# Side-chain changes in a minibinder against a DUF86 domain-containing protein

The target was a DUF86 domain-containing protein from Oceanospirillales.

Target sequence: MTSTTILEATEKLDQFIHVLDDLYWESSQMEHKDILHNLARNLTDELIELHKVSIQDGHFKYEPISEQLRTISPQLAWLGDNLSMVARRTRTFSDAQPMVREIQMLIN

Starting binder sequence: MSEREIYEKVLEAFEREGIENVSVRDLKIAAKAAKDILEAGKDGPYYALVRAGDDLYEVYLYREEDSIRIEVRR

Here is the predicted structure of the unmutated complex.
């Protein structure tokens, strides 16, 4: 298990949320868009909580703050398994593929 | 200070630096966090990330009485 700091988690969540935005606009099916929106919403709530941590504490080990964050694990797993159907651009797919795994590890 | 006022101050800080294509999502996140910090009376400095185009900027938030001083760093 890699120890991720609060600052590193903040950066990873921000990056992934922006990749989720790209995936949202590239996806063609409303069911996919609903999943992406729910993922983005829950991760955004976590990011807001992380921004309220003093910068001097950013080196401490990250632990998930929001209880609802656990609820997105199935949708995140679905995204990992179905990424090729959601991402239309090769760059978006390449960016998202490793990030899905990173976020799964980060929030569990 | 309202969340909208904080949002506009952060956006203005980016505009003063000549930075375009600032993420609305990141601005809203930063403003919400800053509003919560002010309501809690917490001291800073605090740190938010705001993307503009392909670049990620560090936004430093310093609580000063009833307001927030904002510095944008790359």
């Amino acid at each position: 298990m890699t120890s991720t700091t609060i600052l590193e988690a903040t950066e990873k969540l921000d990056q992934f949320i922006h990749v989720l935005d790209d995936l949202y606009w590239e996806s063609s099916q409303m069911e996919h868009k609903d999943i992406l929106h729910n993922l983005a919403r829950n991760l955004t709530d976590e990011l807001i909580e992380l921004h309220k941590v003093s910068i001097q504490d950013g080196h401490f080990k990250y632990e998930p703050i929001s209880e609802q964050l656990r609820t997105i694990s199935p949708q995140l797993a679905w995204l990992g398994d179905n990424l090729s159907m959601v991402a239309r651009r090769t760059r978006t797919f390449s960016d998202a593929q490793p990030m899905v795994r990173e976020i799964q590890m980060l929030i569990n | 200070m309202s969340e909208r006022e904080i949002y506009e101050k952060v956006l203005e800080a980016f505009e003063r630096e000549g930075i375009e294509n600032v993420s609305v999502r990141d601005l809203k996140i930063a403003a919400k966090a800053a509003k919560d910090i002010l309501e809690a009376g917490k001291d800073g400095p605090y740190y938010a990330l705001v993307r503009a185009g392909d670049d990620l900027y560090e936004v430093y938030l310093y609580r000063e009485e009833d307001s927030i001083r904002i510095e944008v760093r790359r």

All structures and binding effects described here came from calculation, and none was measured.

1. The first mutant, with glutamate in place of Arg25 in the binder's second helix, was predicted to bind worse than the starting design, which remained the baseline. The arginine had lain against target Ile17, hydrogen-bonded to Thr44 and formed a salt bridge with Asp21. Glutamate kept none of these contacts and brought its own negative charge near Asp21, so an attraction had probably become a repulsion.

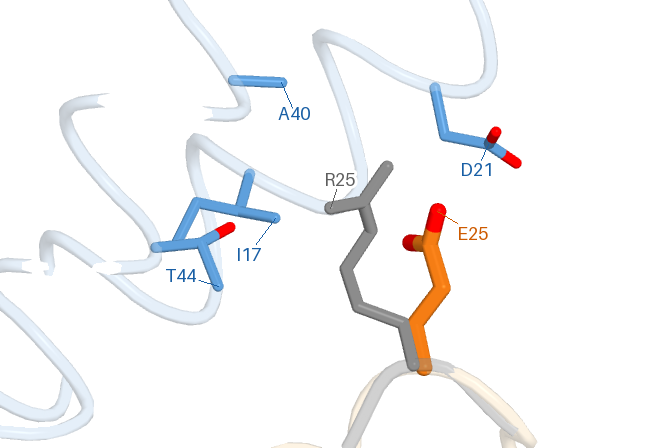
Glutamate in place of binder Arg25, with the old side chain gray, the new one orange, and target Ile17, Asp21, Ala40 and Thr44 blue. In every panel, a dashed line is a polar contact in that particular model; the discussion ignores those that don't recur across predictions.

2. Arginine in place of Glu15, in the binder's first helix, scored about level with the baseline and was not kept. Neither side chain had a lasting contact with the target, which may be why reversing the charge mattered so little. Binder Ala33 lost touch with target His51, and binder Leu49 with target Asp14, at no evident cost.

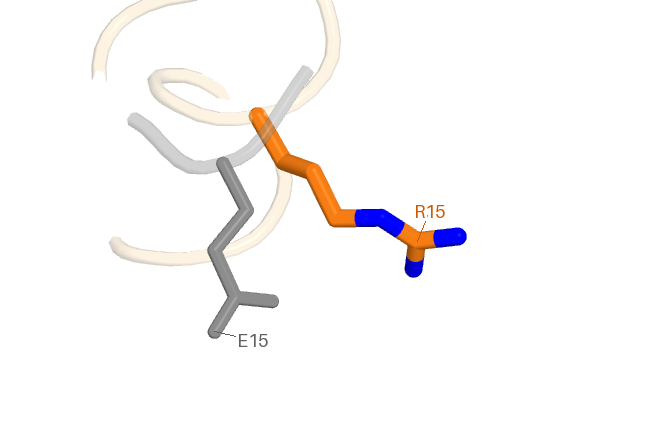
Arginine in place of binder Glu15, with no target residue near enough to draw.

3. Glutamate in place of Leu49, on the binder's first strand, was strongly disfavored by the calculation. The leucine had nestled among target Thr10, Glu11, Asp14 and His51. The mutant could not be placed reliably on the target, so its contacts were unknown. Plausibly, a carboxylate was a poor substitute for hydrocarbon in a site already bordered by two acids.

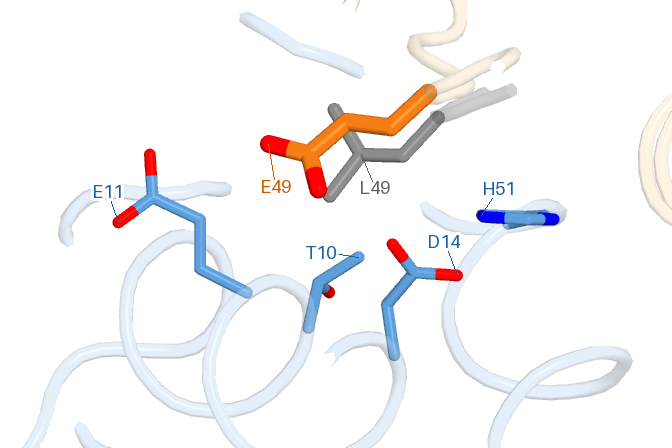
Glutamate in place of binder Leu49, with target Thr10, Glu11, Asp14 and His51.

4. With tyrosine in place of Asp26 in its second helix, the binder scored far below the baseline. The aspartate had sat near the like charge of target Asp14, but it had also rested against target His18 and hydrogen-bonded to it. No trustworthy bound arrangement emerged for the mutant. The short acid may have suited His18 in a way that a bulky ring could not.

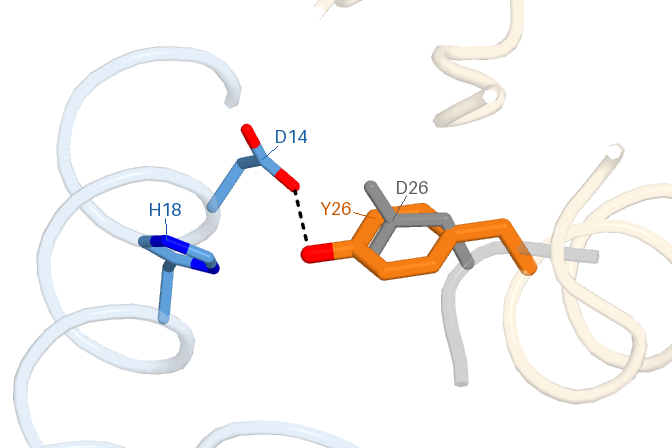
Tyrosine in place of binder Asp26, beside target Asp14 and His18.

5. Valine in place of Pro45, on the binder's first strand, was strongly favored by the calculation, and this mutant became the baseline. Both residues touched target Ile55 and shared a backbone-to-backbone hydrogen bond with it, while binder Tyr47 lost a backbone hydrogen bond to target His51. The contacts therefore did not explain the gain. Proline restricts the backbone and often fits strands poorly, so its removal may have eased the local geometry.

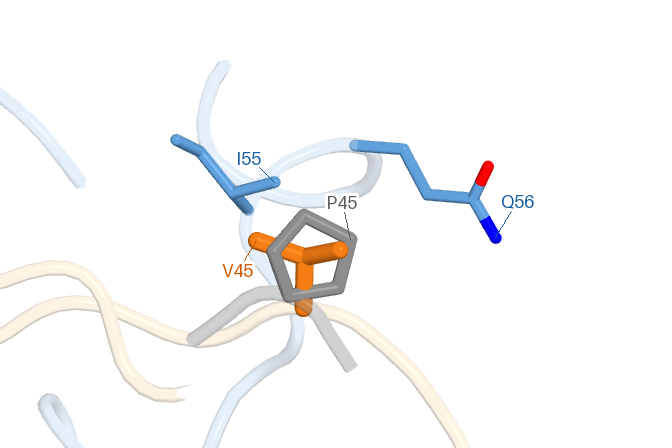
Valine in place of binder Pro45, near target Ile55 and Gln56.

6. A mutant with histidine in place of Arg25 in the binder's second helix was predicted to bind much worse. Histidine still touched target Ile17, but the packing and salt bridge with Asp21 disappeared, as did the hydrogen bond to Thr44. Together with the glutamate result, this suggested that the site needed arginine's reach and positive charge, which a shorter, mostly neutral histidine could not supply.

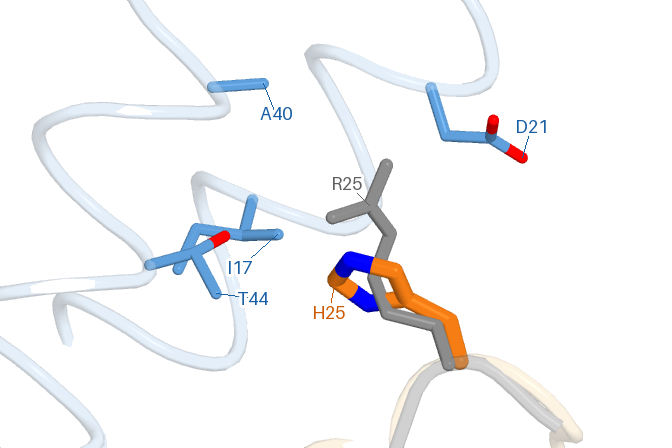
Histidine in place of binder Arg25, with target Ile17, Asp21, Ala40 and Thr44.

7. Leucine in place of Ala33, in the binder's second helix, scored far below the baseline. It kept alanine's contact with target His51 and added Lys52, while binder Tyr47 and Arg51 gained contacts with target His51 and His18, respectively. However, binder Arg25 no longer lay against target Ile17 and Asp21. The larger side chain may have shifted the helix, making new contacts at the expense of more useful ones.

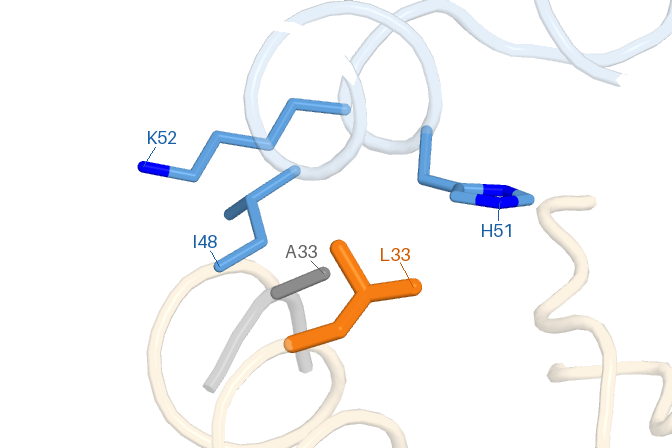
Leucine in place of binder Ala33, with target Ile48, His51 and Lys52.

8. Serine in place of Ala48, on the binder's first strand, was heavily disfavored by the calculation. Like alanine, it sat against target His51, and binder Tyr47 regained its backbone hydrogen bond to that residue. Packing was lost between binder Leu49 and target His51, and between binder Asp26 and target His18. A hydroxyl is costly to remove from water without giving it a partner, which may explain the penalty.

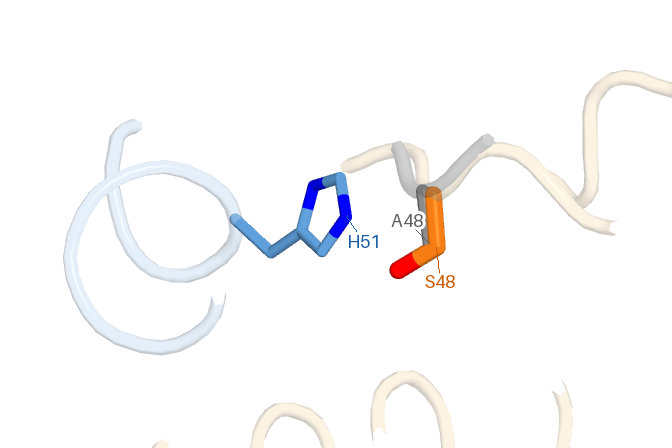
Serine in place of binder Ala48, beside target His51.

9. With methionine in place of Ile29 in its second helix, the binder was predicted to bind far worse. Methionine preserved the contacts with target Thr44 and Leu47 and also reached Ile48, although binder Leu49 came away from target His51. This largely nonpolar patch perhaps suited a compact, branched side chain better than a flexible one, which gives up more freedom on binding.

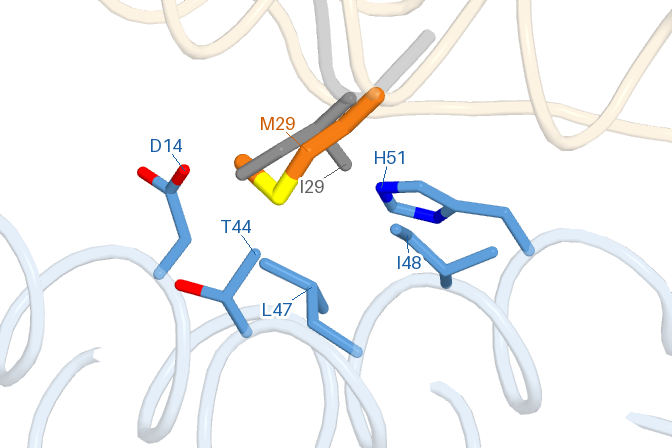
Methionine in place of binder Ile29, with target Asp14, Thr44, Leu47, Ile48 and His51.

10. Tryptophan in place of Tyr47, on the binder's first strand, scored below the baseline. The tyrosine had leaned on target Leu7 and Ile55. Tryptophan retained both, reached Thr10 and made a backbone hydrogen bond to His51, but binder Leu49 lost its contact with that histidine. The bigger ring may have disturbed the seating of the strand even as it touched more of the target.

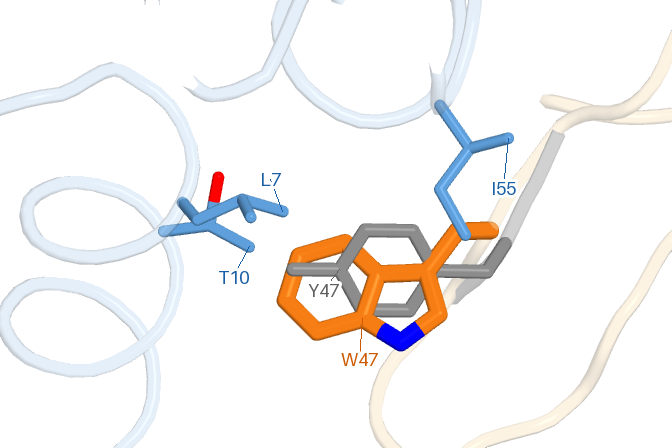
Tryptophan in place of binder Tyr47, near target Leu7, Thr10 and Ile55.

11. Histidine in place of Val45, on the binder's first strand, left predicted binding essentially unchanged, so valine stayed. Histidine made the same backbone-to-backbone hydrogen bond and packing contact with target Ile55. That two such different side chains performed alike supported the idea that the earlier gain came from removing proline more than from anything particular to valine.

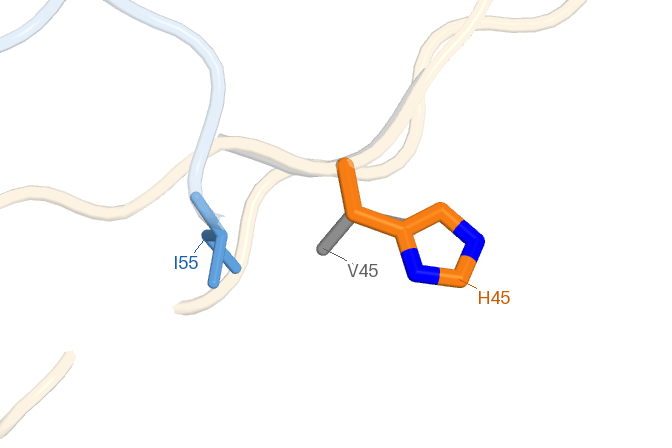
Histidine in place of binder Val45, beside target Ile55.

12. Tyrosine in place of Lys32, in the binder's second helix, was sharply disfavored by the calculation. Each residue rested against target Ile48, and no other contact changed, so the contacts offered no explanation. One possibility was that this position preferred a flexible, positively charged side chain, able to lay its hydrocarbon stem on the isoleucine while keeping its tip in water.

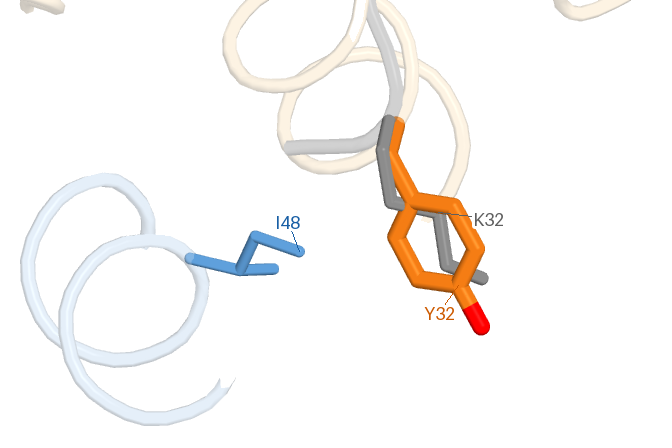
Tyrosine in place of binder Lys32, beside target Ile48.

13. The mutant with isoleucine in place of Arg63, on the binder's second strand, was predicted to bind better and became the baseline, with Val45 retained. Neither residue made a persistent contact with the target, so the benefit was presumably indirect. Isoleucine, which branches close to the backbone, generally suits strands and might have steadied the binder's own fold.

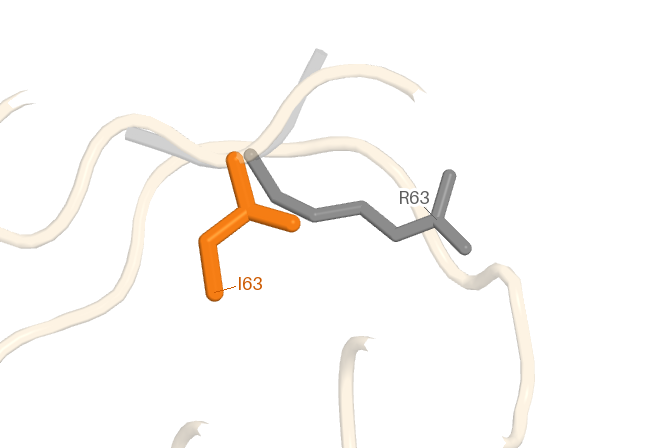
Isoleucine in place of binder Arg63, with no target residue within drawing distance.

14. Methionine in place of Tyr47, on the binder's first strand, scored above the baseline and was carried forward with Val45 and Ile63. Whereas tyrosine had pressed against target Leu7 and Ile55, methionine only grazed those residues and His51. Its own contacts thus hardly accounted for the gain. Considered alongside tryptophan, it suggested that a slimmer side chain let the strand settle more comfortably than an aromatic ring did.

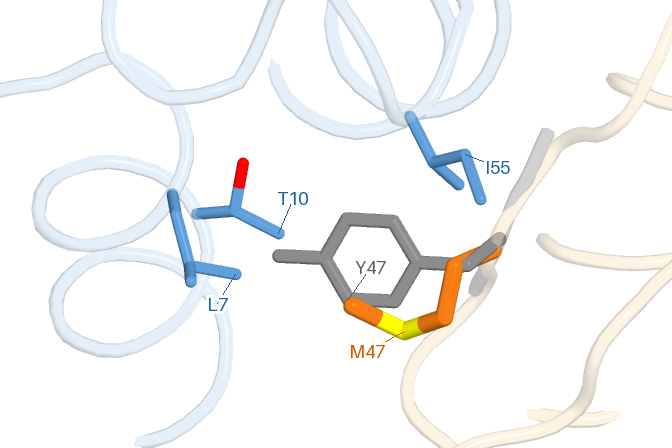
Methionine in place of binder Tyr47, near target Leu7, Thr10 and Ile55.

15. Arginine in place of Lys32, in the binder's second helix, was neither favored nor disfavored by the calculation, and lysine was retained. The contact with target Ile48 persisted. Arginine shares lysine's flexible stem and positive tip, so this result, set beside that for tyrosine, fitted a preference for a long, basic residue.

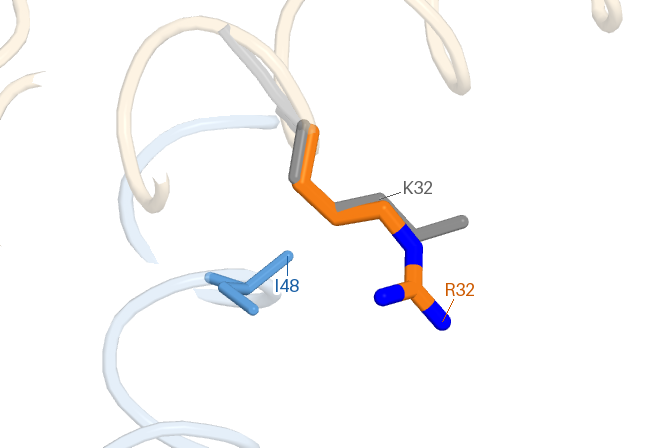
Arginine in place of binder Lys32, beside target Ile48.

16. With isoleucine in place of Tyr46 on its first strand, the binder was predicted to bind worse. Tyrosine had spanned target Lys52, Val53 and Ser54, whereas isoleucine reached only Lys52. Binder Met47 gained a backbone hydrogen bond to target Ser54, but the one joining binder Val45 to target Ile55 broke. Binder Ala33 and Leu49 also parted from target His51 and Asp14, respectively. The broad ring had probably helped align the strand with the target's loop.

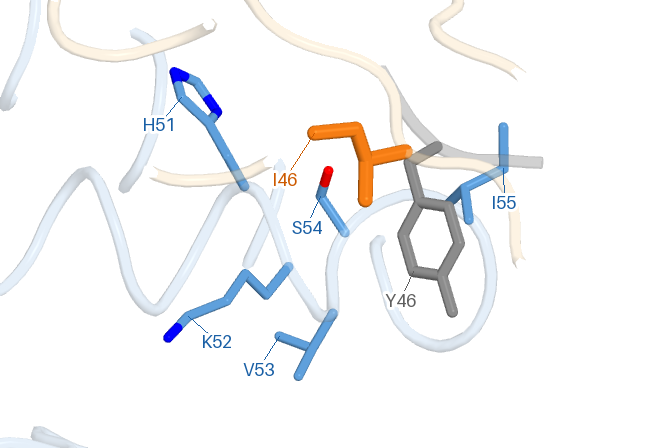
Isoleucine in place of binder Tyr46, with target His51, Lys52, Val53, Ser54 and Ile55.

17. Arginine in place of Ala48, on the binder's first strand, scored far below the baseline. It stayed against target His51 and added a hydrogen bond to that residue's backbone, and binder Ile29 also reached the histidine. Meanwhile, binder Leu49 lost target Thr10 and Asp14, and binder Asp26 lost its packing with target His18. Accommodating a charged group here seemed to cost more than the new bond returned.

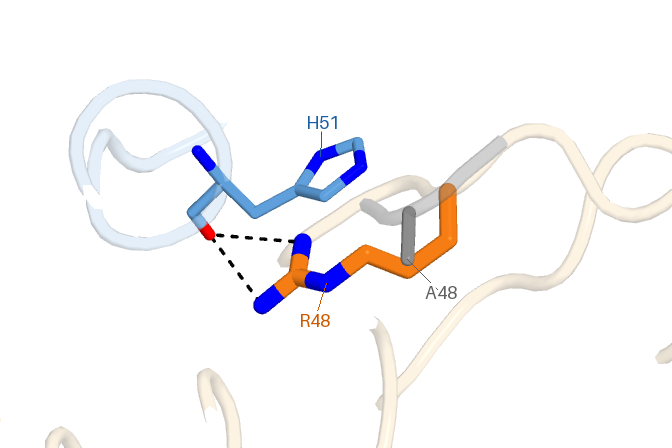
Arginine in place of binder Ala48, beside target His51.

18. Methionine in place of the binder's Ala48 scored on a par with the baseline, so alanine stayed. Methionine lay against target His51 as alanine had, and the surrounding contacts were undisturbed. Since a long nonpolar residue was tolerated while both small serine and large arginine were disfavored, polarity appeared to matter more than size at this strand position.

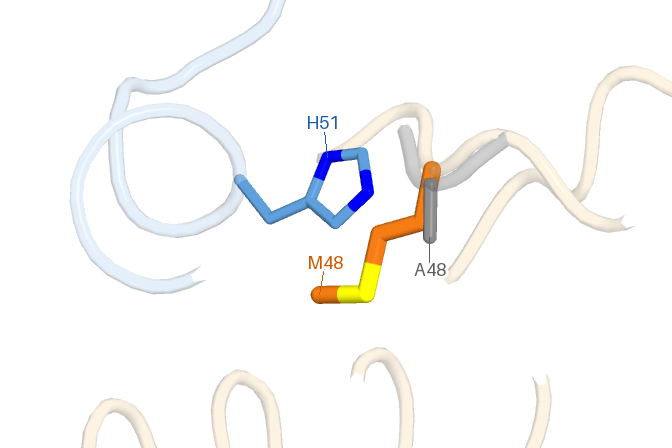
Methionine in place of binder Ala48, beside target His51.

The best design overall was mutant 14, which carried valine in place of Pro45, methionine in place of Tyr47 and isoleucine in place of Arg63. It was predicted to bind far better than the starting design, and its interface was modelled with confidence.

Final binder sequence: MSEREIYEKVLEAFEREGIENVSVRDLKIAAKAAKDILEAGKDGVYMALVRAGDDLYEVYLYIEEDSIRIEVRR

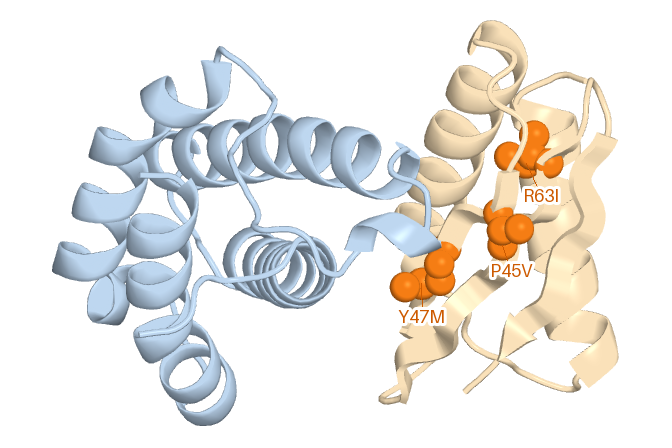
The whole final complex, with the target pale blue, the binder pale orange and the side chains that differ from the start as orange spheres.

The predictions favored a binder that met this target mainly through one helix and one strand. On the binder's helix, they favored arginine at 25 to pair with target Asp21, aspartate at 26 beside target His18, branched isoleucine at 29 against target Thr44 and Leu47, a long basic residue at 32 over target Ile48, and small alanine at 33 against target His51.

On the binder's strand, they favored valine or histidine over proline at 45, where the backbone paired with target Ile55, and tyrosine at 46 across target Lys52 to Ser54. They also favored slender methionine at 47, a nonpolar residue at 48, and leucine at 49 among target Thr10, Glu11, Asp14 and His51. Away from the interface, isoleucine at binder position 63 helped. Salt bridges from binder Asp36 to target Lys52 and from binder Arg51 to target Asp14 were also present, although no mutant changed either residue.

The calculations argued against acids at binder positions 25 and 49, close to the target's own acids, and against histidine at 25, methionine at 29, isoleucine at 46 and polar groups at 48. They likewise disfavored tyrosine at 26 or 32 and extra bulk at 33 or 47, where touching more of the target did not improve predicted binding.